# Reading a nanobody interface with a Treponema DUF2442 protein

The target is a DUF2442 domain-containing protein from Treponema, possibly just one domain of it, and the binder is a 121-residue nanobody.

Target sequence: MFKWAVTAVQPNPDFTLLITFAKGKKRLFDCKTIFNRKYAERLKDIDFFMKAKADHQTVMWTEDLDISPEFLYENSVKVK

Starting nanobody: QVQLVESGGRLVQTGGSLRLSCAASGDVFSISIMGWFRQAPGKEREFVAAIKWSDGTTYYADSVAGRFTISRDNAKNTVALQMNSLKPEDTAIYYCAAWILLPGREPLIYWGQGTQVTVSS

Backbone model:
Amino acid sequence: MFKWAVTAVQPNPDFTLLITFAKGKKRLFDCKTIFNRKYAERLKDIDFFMKAKADHQTVMWTEDLDISPEFLYENSVKVK
Amino acid sequence: QVQLVESGGRLVQTGGSLRLSCAASGDVFSISIMGWFRQAPGKEREFVAAIKWSDGTTYYADSVAGRFTISRDNAKNTVALQMNSLKPEDTAIYYCAAWILLPGREPLIYWGQGTQVTVSS
């Protein structure tokens, strides 16, 4: 299992994701930083955003909308 | 620690109205957002509404927008959900939630025990 394999996610109403990676490492990703991307347009809808799930070792909303676990790991911050 | 206690769930007829309440106690000064989720039998818990504590901004799921109103009472650390034009598909256990979102810290979420809302034909 790569260090960026996603095992759990908690979406928050401020459009952040608390992500648990391999070995229980937790990091916080701010989705607002990608809101200028075409593929992230649906994520601006809080109802849709809050349905995020950990699936296939990534963060997934639909079969056609997920975010690369490596991207999430590299662009998130450690939490205390 | 934050404790949340929901109240107000009951049986109502289609088209009726109901007001849910949620009282927060404990470390209430750290709460950033309060809101409501619901879970119908055999379905996953879904977002209903939230209110940002600092400025009162509200958010609603599309399925309830225009029918439900979330509000807060700053003096009592209480949020309410006014539910109008109820439909059978609104039948669920409604859970209150509170988020503590501090910079550089792991977000914390607290849940109440739930209150049952049943909407009959």

All structures and binding effects described here come from prediction, not measurement. Residues are numbered sequentially along each chain, without an antibody numbering scheme.

The starting nanobody uses both its loops and its framework. In CDR3, W99 rests on target N12 and P13, L101 on target N12 and D14, and P107 on target N12, L18 and L28. The binder's G104 makes a backbone-to-backbone hydrogen bond with target K80, and its E106 forms a salt bridge with target K26. From CDR1, I33 touches target P13.

Framework residues F37, F47 and A61, with Y59 of CDR2, cover the target's helical patch of I46, D47 and M50. Binder E44 pairs with target K53, while binder D62 lies near the like charges of target D45 and D47.

Each candidate is made from, and compared with, the best design so far, called the incumbent.

## 1. L101->R

Against the incumbent, L101->R is predicted to be far worse. Leucine lies against target N12 and D14, whereas the arginine variant has no reliable docked pose. Pairing with the aspartate might look attractive, but a long, charged side chain probably cannot reproduce leucine's compact fit.

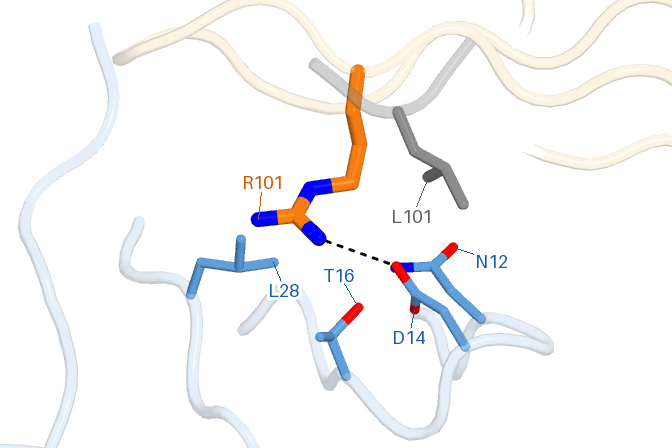
L101->R near target N12, D14, T16 and L28, with the old side chain gray, the new one orange and target residues blue. The close-ups each come from a single predicted structure, whose polar contacts are dashed; a bond that most other predictions lack is treated as absent in the text.

## 2. L101->Q

The L101->Q variant is expected to lose affinity, though less severely than with arginine. Again no trustworthy pose emerges. Glutamine is uncharged, so the loss suggests that leucine's nonpolar surface matters even beside polar target N12 and D14.

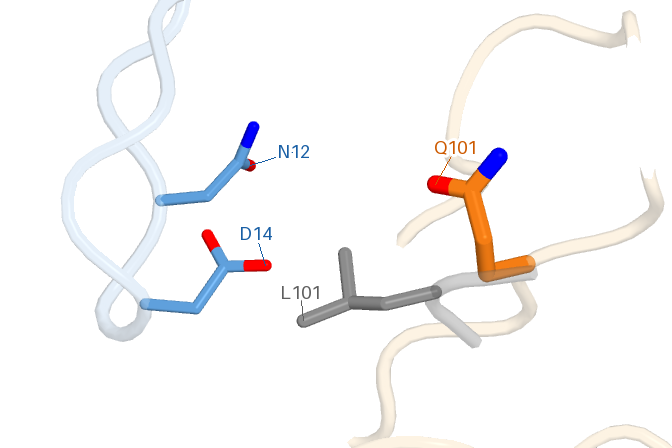
L101->Q beside target N12 and D14.

## 3. I109->L

With I109->L, the predicted strength of binding stays about the same. In CDR3, isoleucine only grazes target Q10, while leucine settles against it, and binder D62 gains a backbone hydrogen bond to target D47. These additions bring no clear benefit, and the incumbent stays.

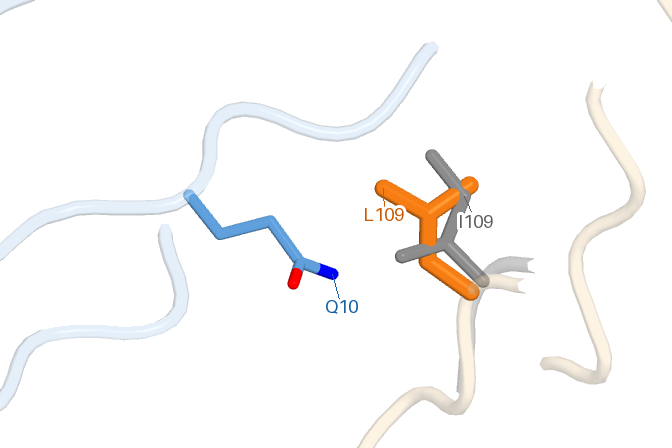
I109->L beside target Q10.

## 4. G104->D and I109->A

Together, G104->D and I109->A are predicted to fare far worse than the incumbent. The variant cannot be placed with confidence. Glycine permits backbone angles that aspartate disfavors, which may matter for the hydrogen bond to target K80, but the shortening at binder position 109 could also contribute.

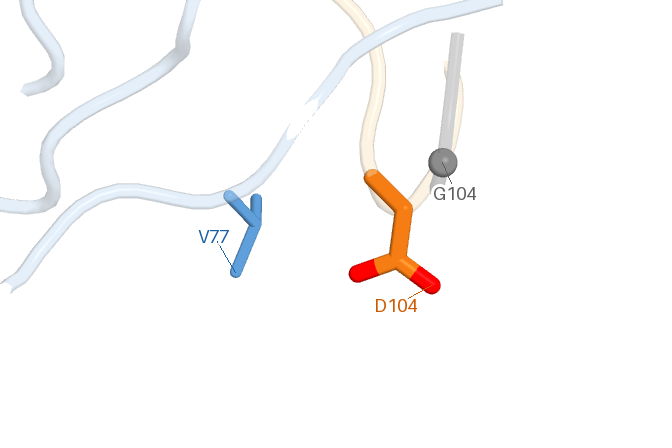
G104->D near target V77, with the variant laid onto the earlier design's pose.

## 5. Y59->K and I109->H

The variant with Y59->K and I109->H is expected to lose much of its affinity. Its pose is uncertain. Lysine brings a charge where tyrosine covered nonpolar target I46, a plausible cost that cannot be separated from that of histidine near target Q10.

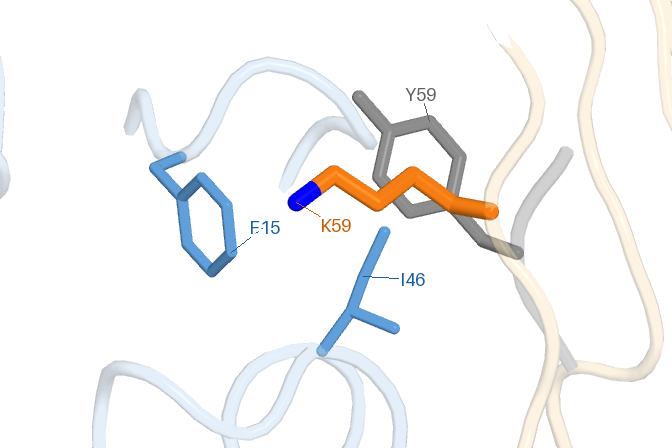
Y59->K near target F15 and I46.

## 6. G104->N and P107->E

With G104->N and P107->E, modelled binding weakens sharply. No convincing pose remains. The pair removes a flexible glycine and puts a charge where proline met target L18 and L28, so either replacement could disturb CDR3.

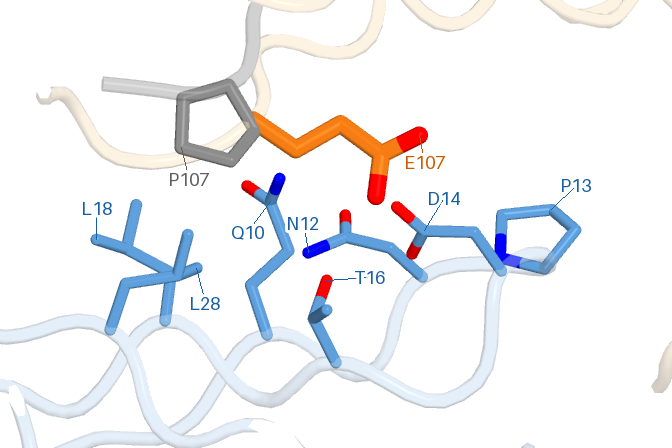
P107->E near target N12, L18, L28 and their neighbors, with the variant laid onto the earlier design's pose.

## 7. L101->N

L101->N is computed to be far worse than the incumbent. Leucine's contacts with target N12 and D14 give way to an unresolved pose. Asparagine is close to leucine in shape but polar, strengthening the inference that this position needs a hydrophobic side chain.

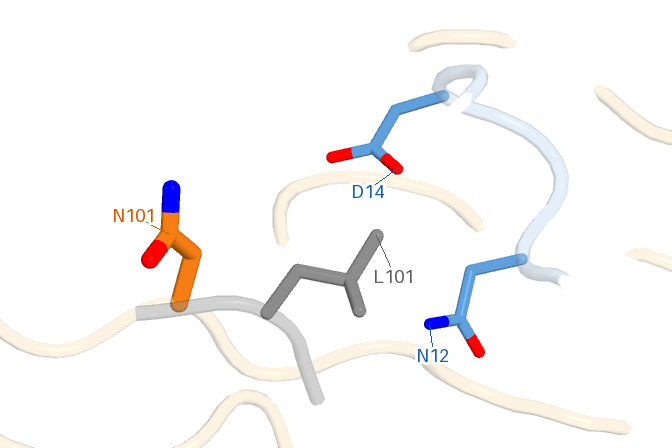
L101->N beside target N12 and D14.

## 8. I33->Y and R105->M

The variant with I33->Y and R105->M is predicted to gain greatly in affinity, and both replacements carry forward. Isoleucine touched only target P13; tyrosine also reaches target N12 and hydrogen bonds to target D14. In CDR3, arginine skimmed target V79 and K80, and methionine only skims target K26.

The pose shifts. Binder F47 gains contact with target P13 and a backbone hydrogen bond to target D47, while binder Y59, A61 and L101 leave target I46, D47 and N12, respectively. Tyrosine makes the more visible contribution, but this pair alone cannot assign the credit.

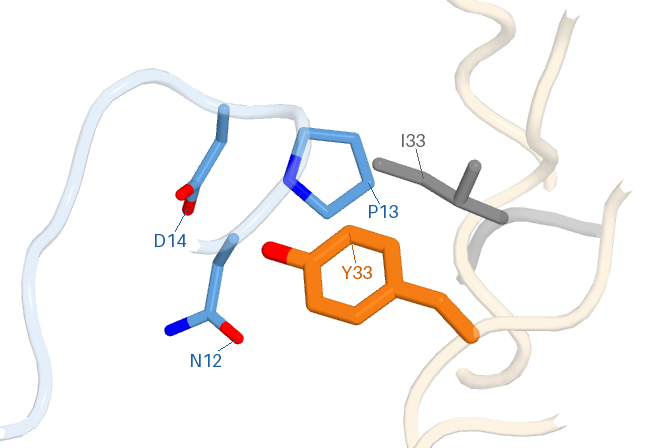
I33->Y beside target N12, P13 and D14.

## 9. Y33->M

With Y33->M, predicted binding strength drops steeply. Methionine touches target P13 and D14 but lacks tyrosine's hydrogen bond and its contact with target N12. The pose shifts, and binder W99 loses contact with target Q10. A flexible chain seems a poor substitute for the ring.

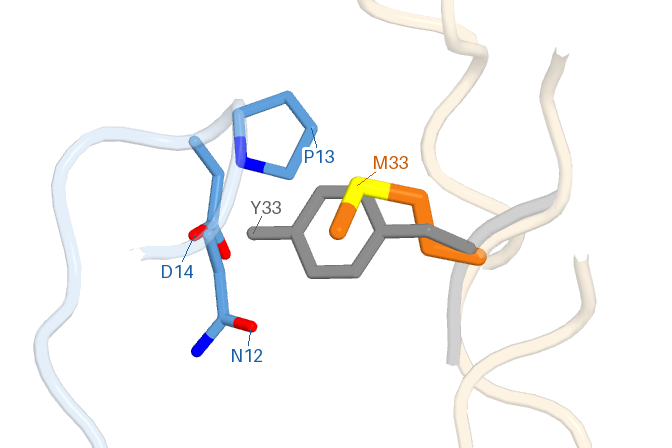
Y33->M near target N12, P13 and D14, with the old binder laid onto the new pose.

## 10. W99->F and E106->P

W99->F with E106->P is predicted to be far worse than the incumbent. No dependable pose is found. In the incumbent, tryptophan touches target Q10, N12, P13 and M50 and hydrogen bonds to the backbone of target P11, while glutamate hydrogen bonds to target T20. Neither new side chain can make such a bond, and either loss could matter.

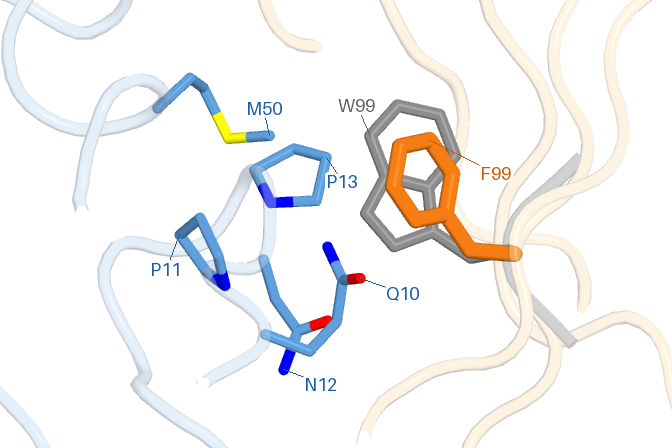
W99->F near target Q10, P11, N12, P13 and M50, with the variant laid onto the earlier design's pose.

## 11. E106->Y

The E106->Y variant is expected to bind much more weakly. Glutamate's hydrogen bond to target T20 is exchanged for packing on target L18, K26 and V79. The pose shifts, and binder Y33 loses its contact with target N12 and its bond to target D14. The added bulk apparently does not compensate for the lost acid.

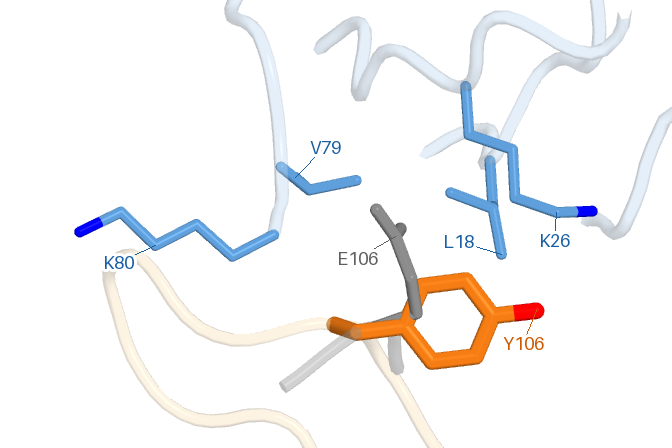
E106->Y near target L18, K26, V79 and K80, with the old binder laid onto the new pose.

## 12. Y33->H

For Y33->H, computed binding strength falls a long way. The variant has no credible pose. Histidine is aromatic, but smaller and more polar, and probably cannot span target N12, P13 and D14 as tyrosine does.

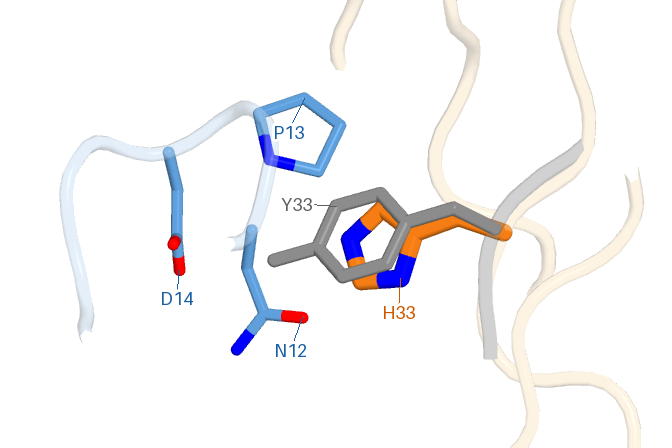
Y33->H near target N12, P13 and D14, with the variant laid onto the earlier design's pose.

## 13. Y59->N

Beside the incumbent, Y59->N is predicted to be far worse. The binder's Y59 currently rests on target P13 and D14, and with asparagine the docking becomes uncertain. A small polar group likely offers too little nonpolar surface.

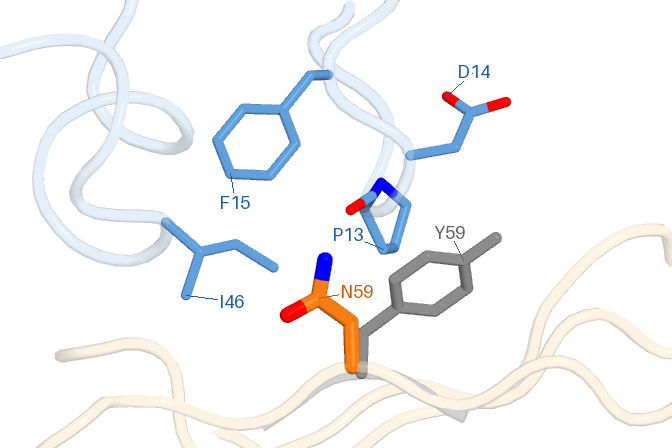
Y59->N near target P13, D14, F15 and I46, with the variant laid onto the earlier design's pose.

## 14. I109->Q

The I109->Q variant is predicted to gain affinity and becomes the incumbent. Glutamine rests against target Q10, which isoleucine hardly reached. Leucine made that contact earlier without benefit, so the polar amide or the accompanying shift in pose may be what helps.

Binder Y59, A61 and L101 return to target I46, D47 and N12, respectively. Binder Y33 loses its contact with target N12 and its hydrogen bond to target D14, so that bond appears dispensable.

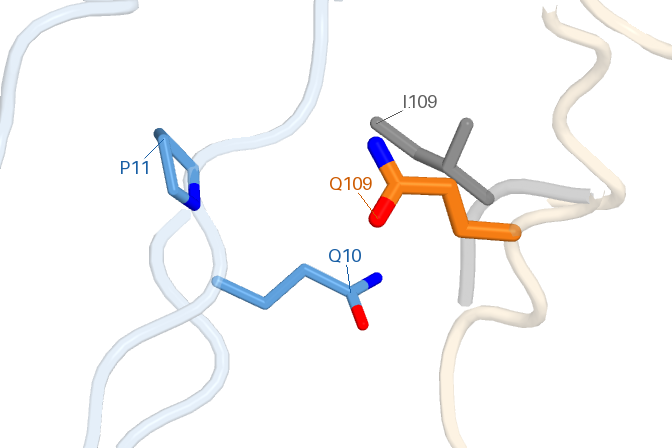
I109->Q near target Q10 and P11, with the old binder laid onto the new pose.

## 15. Y33->R

With Y33->R, the expected strength of binding shrinks markedly. Tyrosine lies across target P13 and D14, but the arginine variant finds no secure pose. As at binder position 101, offering the aspartate a positive charge does not seem to make up for lost packing.

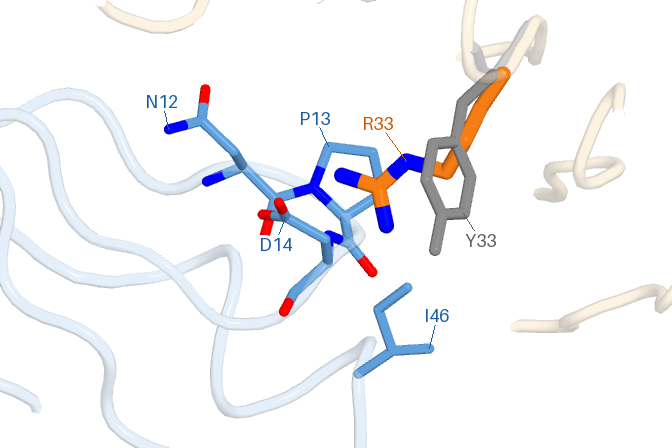
Y33->R near target N12, P13, D14 and I46, with the variant laid onto the earlier design's pose.

## 16. Y59->V and E106->L

Y59->V with E106->L is computed to be worse than the incumbent. Valine keeps the contact with target I46. Glutamate touched target L18, K26 and V79 and formed a salt bridge with that lysine; leucine keeps only target L18. Binder M105 and P107 also lose target K80 and N12, respectively. The missing salt bridge is a plausible cause, though valine may share the blame.

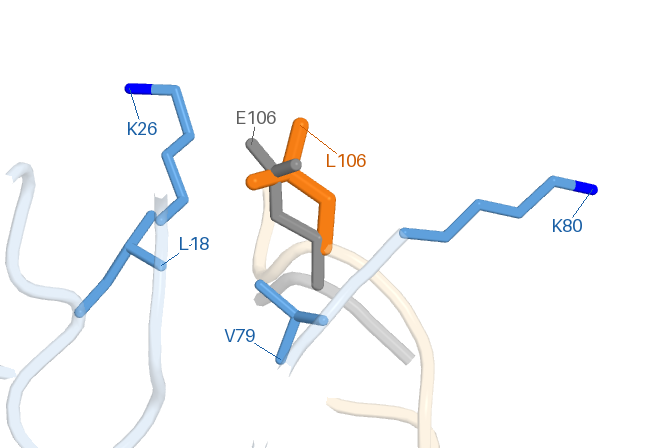
E106->L near target L18, K26, V79 and K80.

## 17. Y33->I

The Y33->I variant is predicted to lose a great deal of affinity. Isoleucine keeps target P13 but not D14, and binder F47 loses target M50. This reversal isolates position 33 and supports tyrosine's share in the gain of candidate 8, while the value of binder M105 remains unknown.

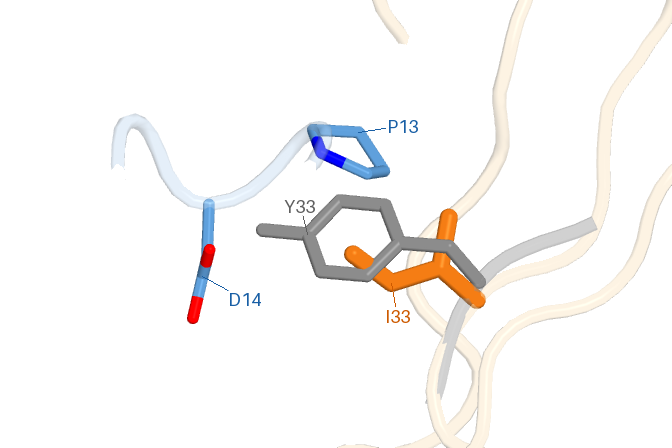
Y33->I beside target P13 and D14.

## 18. Y59->L

With Y59->L, predicted binding strength grows, and the replacement carries forward. Both side chains contact target I46. Binder D62 gains a backbone hydrogen bond to target D47, although their like charges also draw close. Leucine may fit the nonpolar patch more neatly, but the contacts do not fully explain the gain.

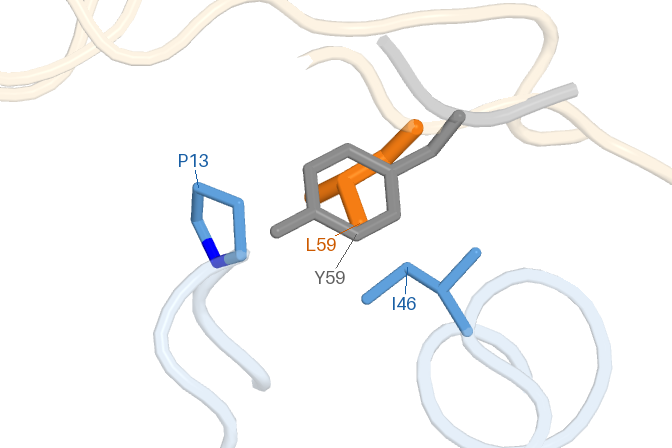
Y59->L near target P13 and I46.

## 19. Y33->T and L101->T

Compared with the incumbent, Y33->T with L101->T is predicted to be far worse. The pose can no longer be assigned reliably. Two short, polar side chains replace those covering target N12, P13 and D14, and earlier candidates suggest that either change could be costly.

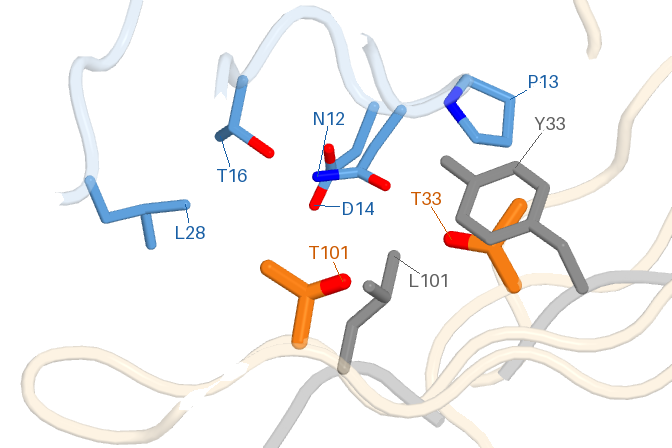
L101->T and Y33->T near target N12, P13, D14, T16 and L28.

## What this target wants from a binder

The best design is candidate 18, carrying I33->Y, Y59->L, R105->M and I109->Q. It is predicted to bind far better than the starting nanobody, and its modelled interface is confident.

Final nanobody: QVQLVESGGRLVQTGGSLRLSCAASGDVFSISYMGWFRQAPGKEREFVAAIKWSDGTTLYADSVAGRFTISRDNAKNTVALQMNSLKPEDTAIYYCAAWILLPGMEPLQYWGQGTQVTVSS

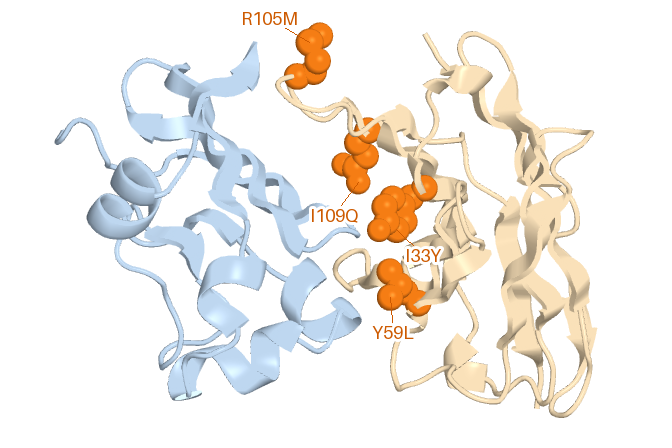
The whole final complex, with the target pale blue, the binder pale orange and side chains that differ from the start as orange spheres.

The predictions favor covering the target's N12, P13 and D14 with broad or hydrophobic side chains: the binder's Y33, W99 and L101. Tyrosine outperforms every alternative tried at 33, as leucine does at 101. On the target's helical patch, they favor nonpolar contact, with binder L59 against target I46 and binder F37 and F47 against target M50.

Along the target's strands, they favor binder Q109 beside target Q10 and an acidic E106 facing target K26. Binder G104, bonded to the backbone of target K80, and binder P107, on target L18 and L28, look worth keeping, although these two and W99 were changed only in pairs.

The predictions argue against small polar residues at binder positions 59 and 101, against trading the acid at 106 for bulk, and against placing arginine at 33 or 101 simply because target D14 is nearby.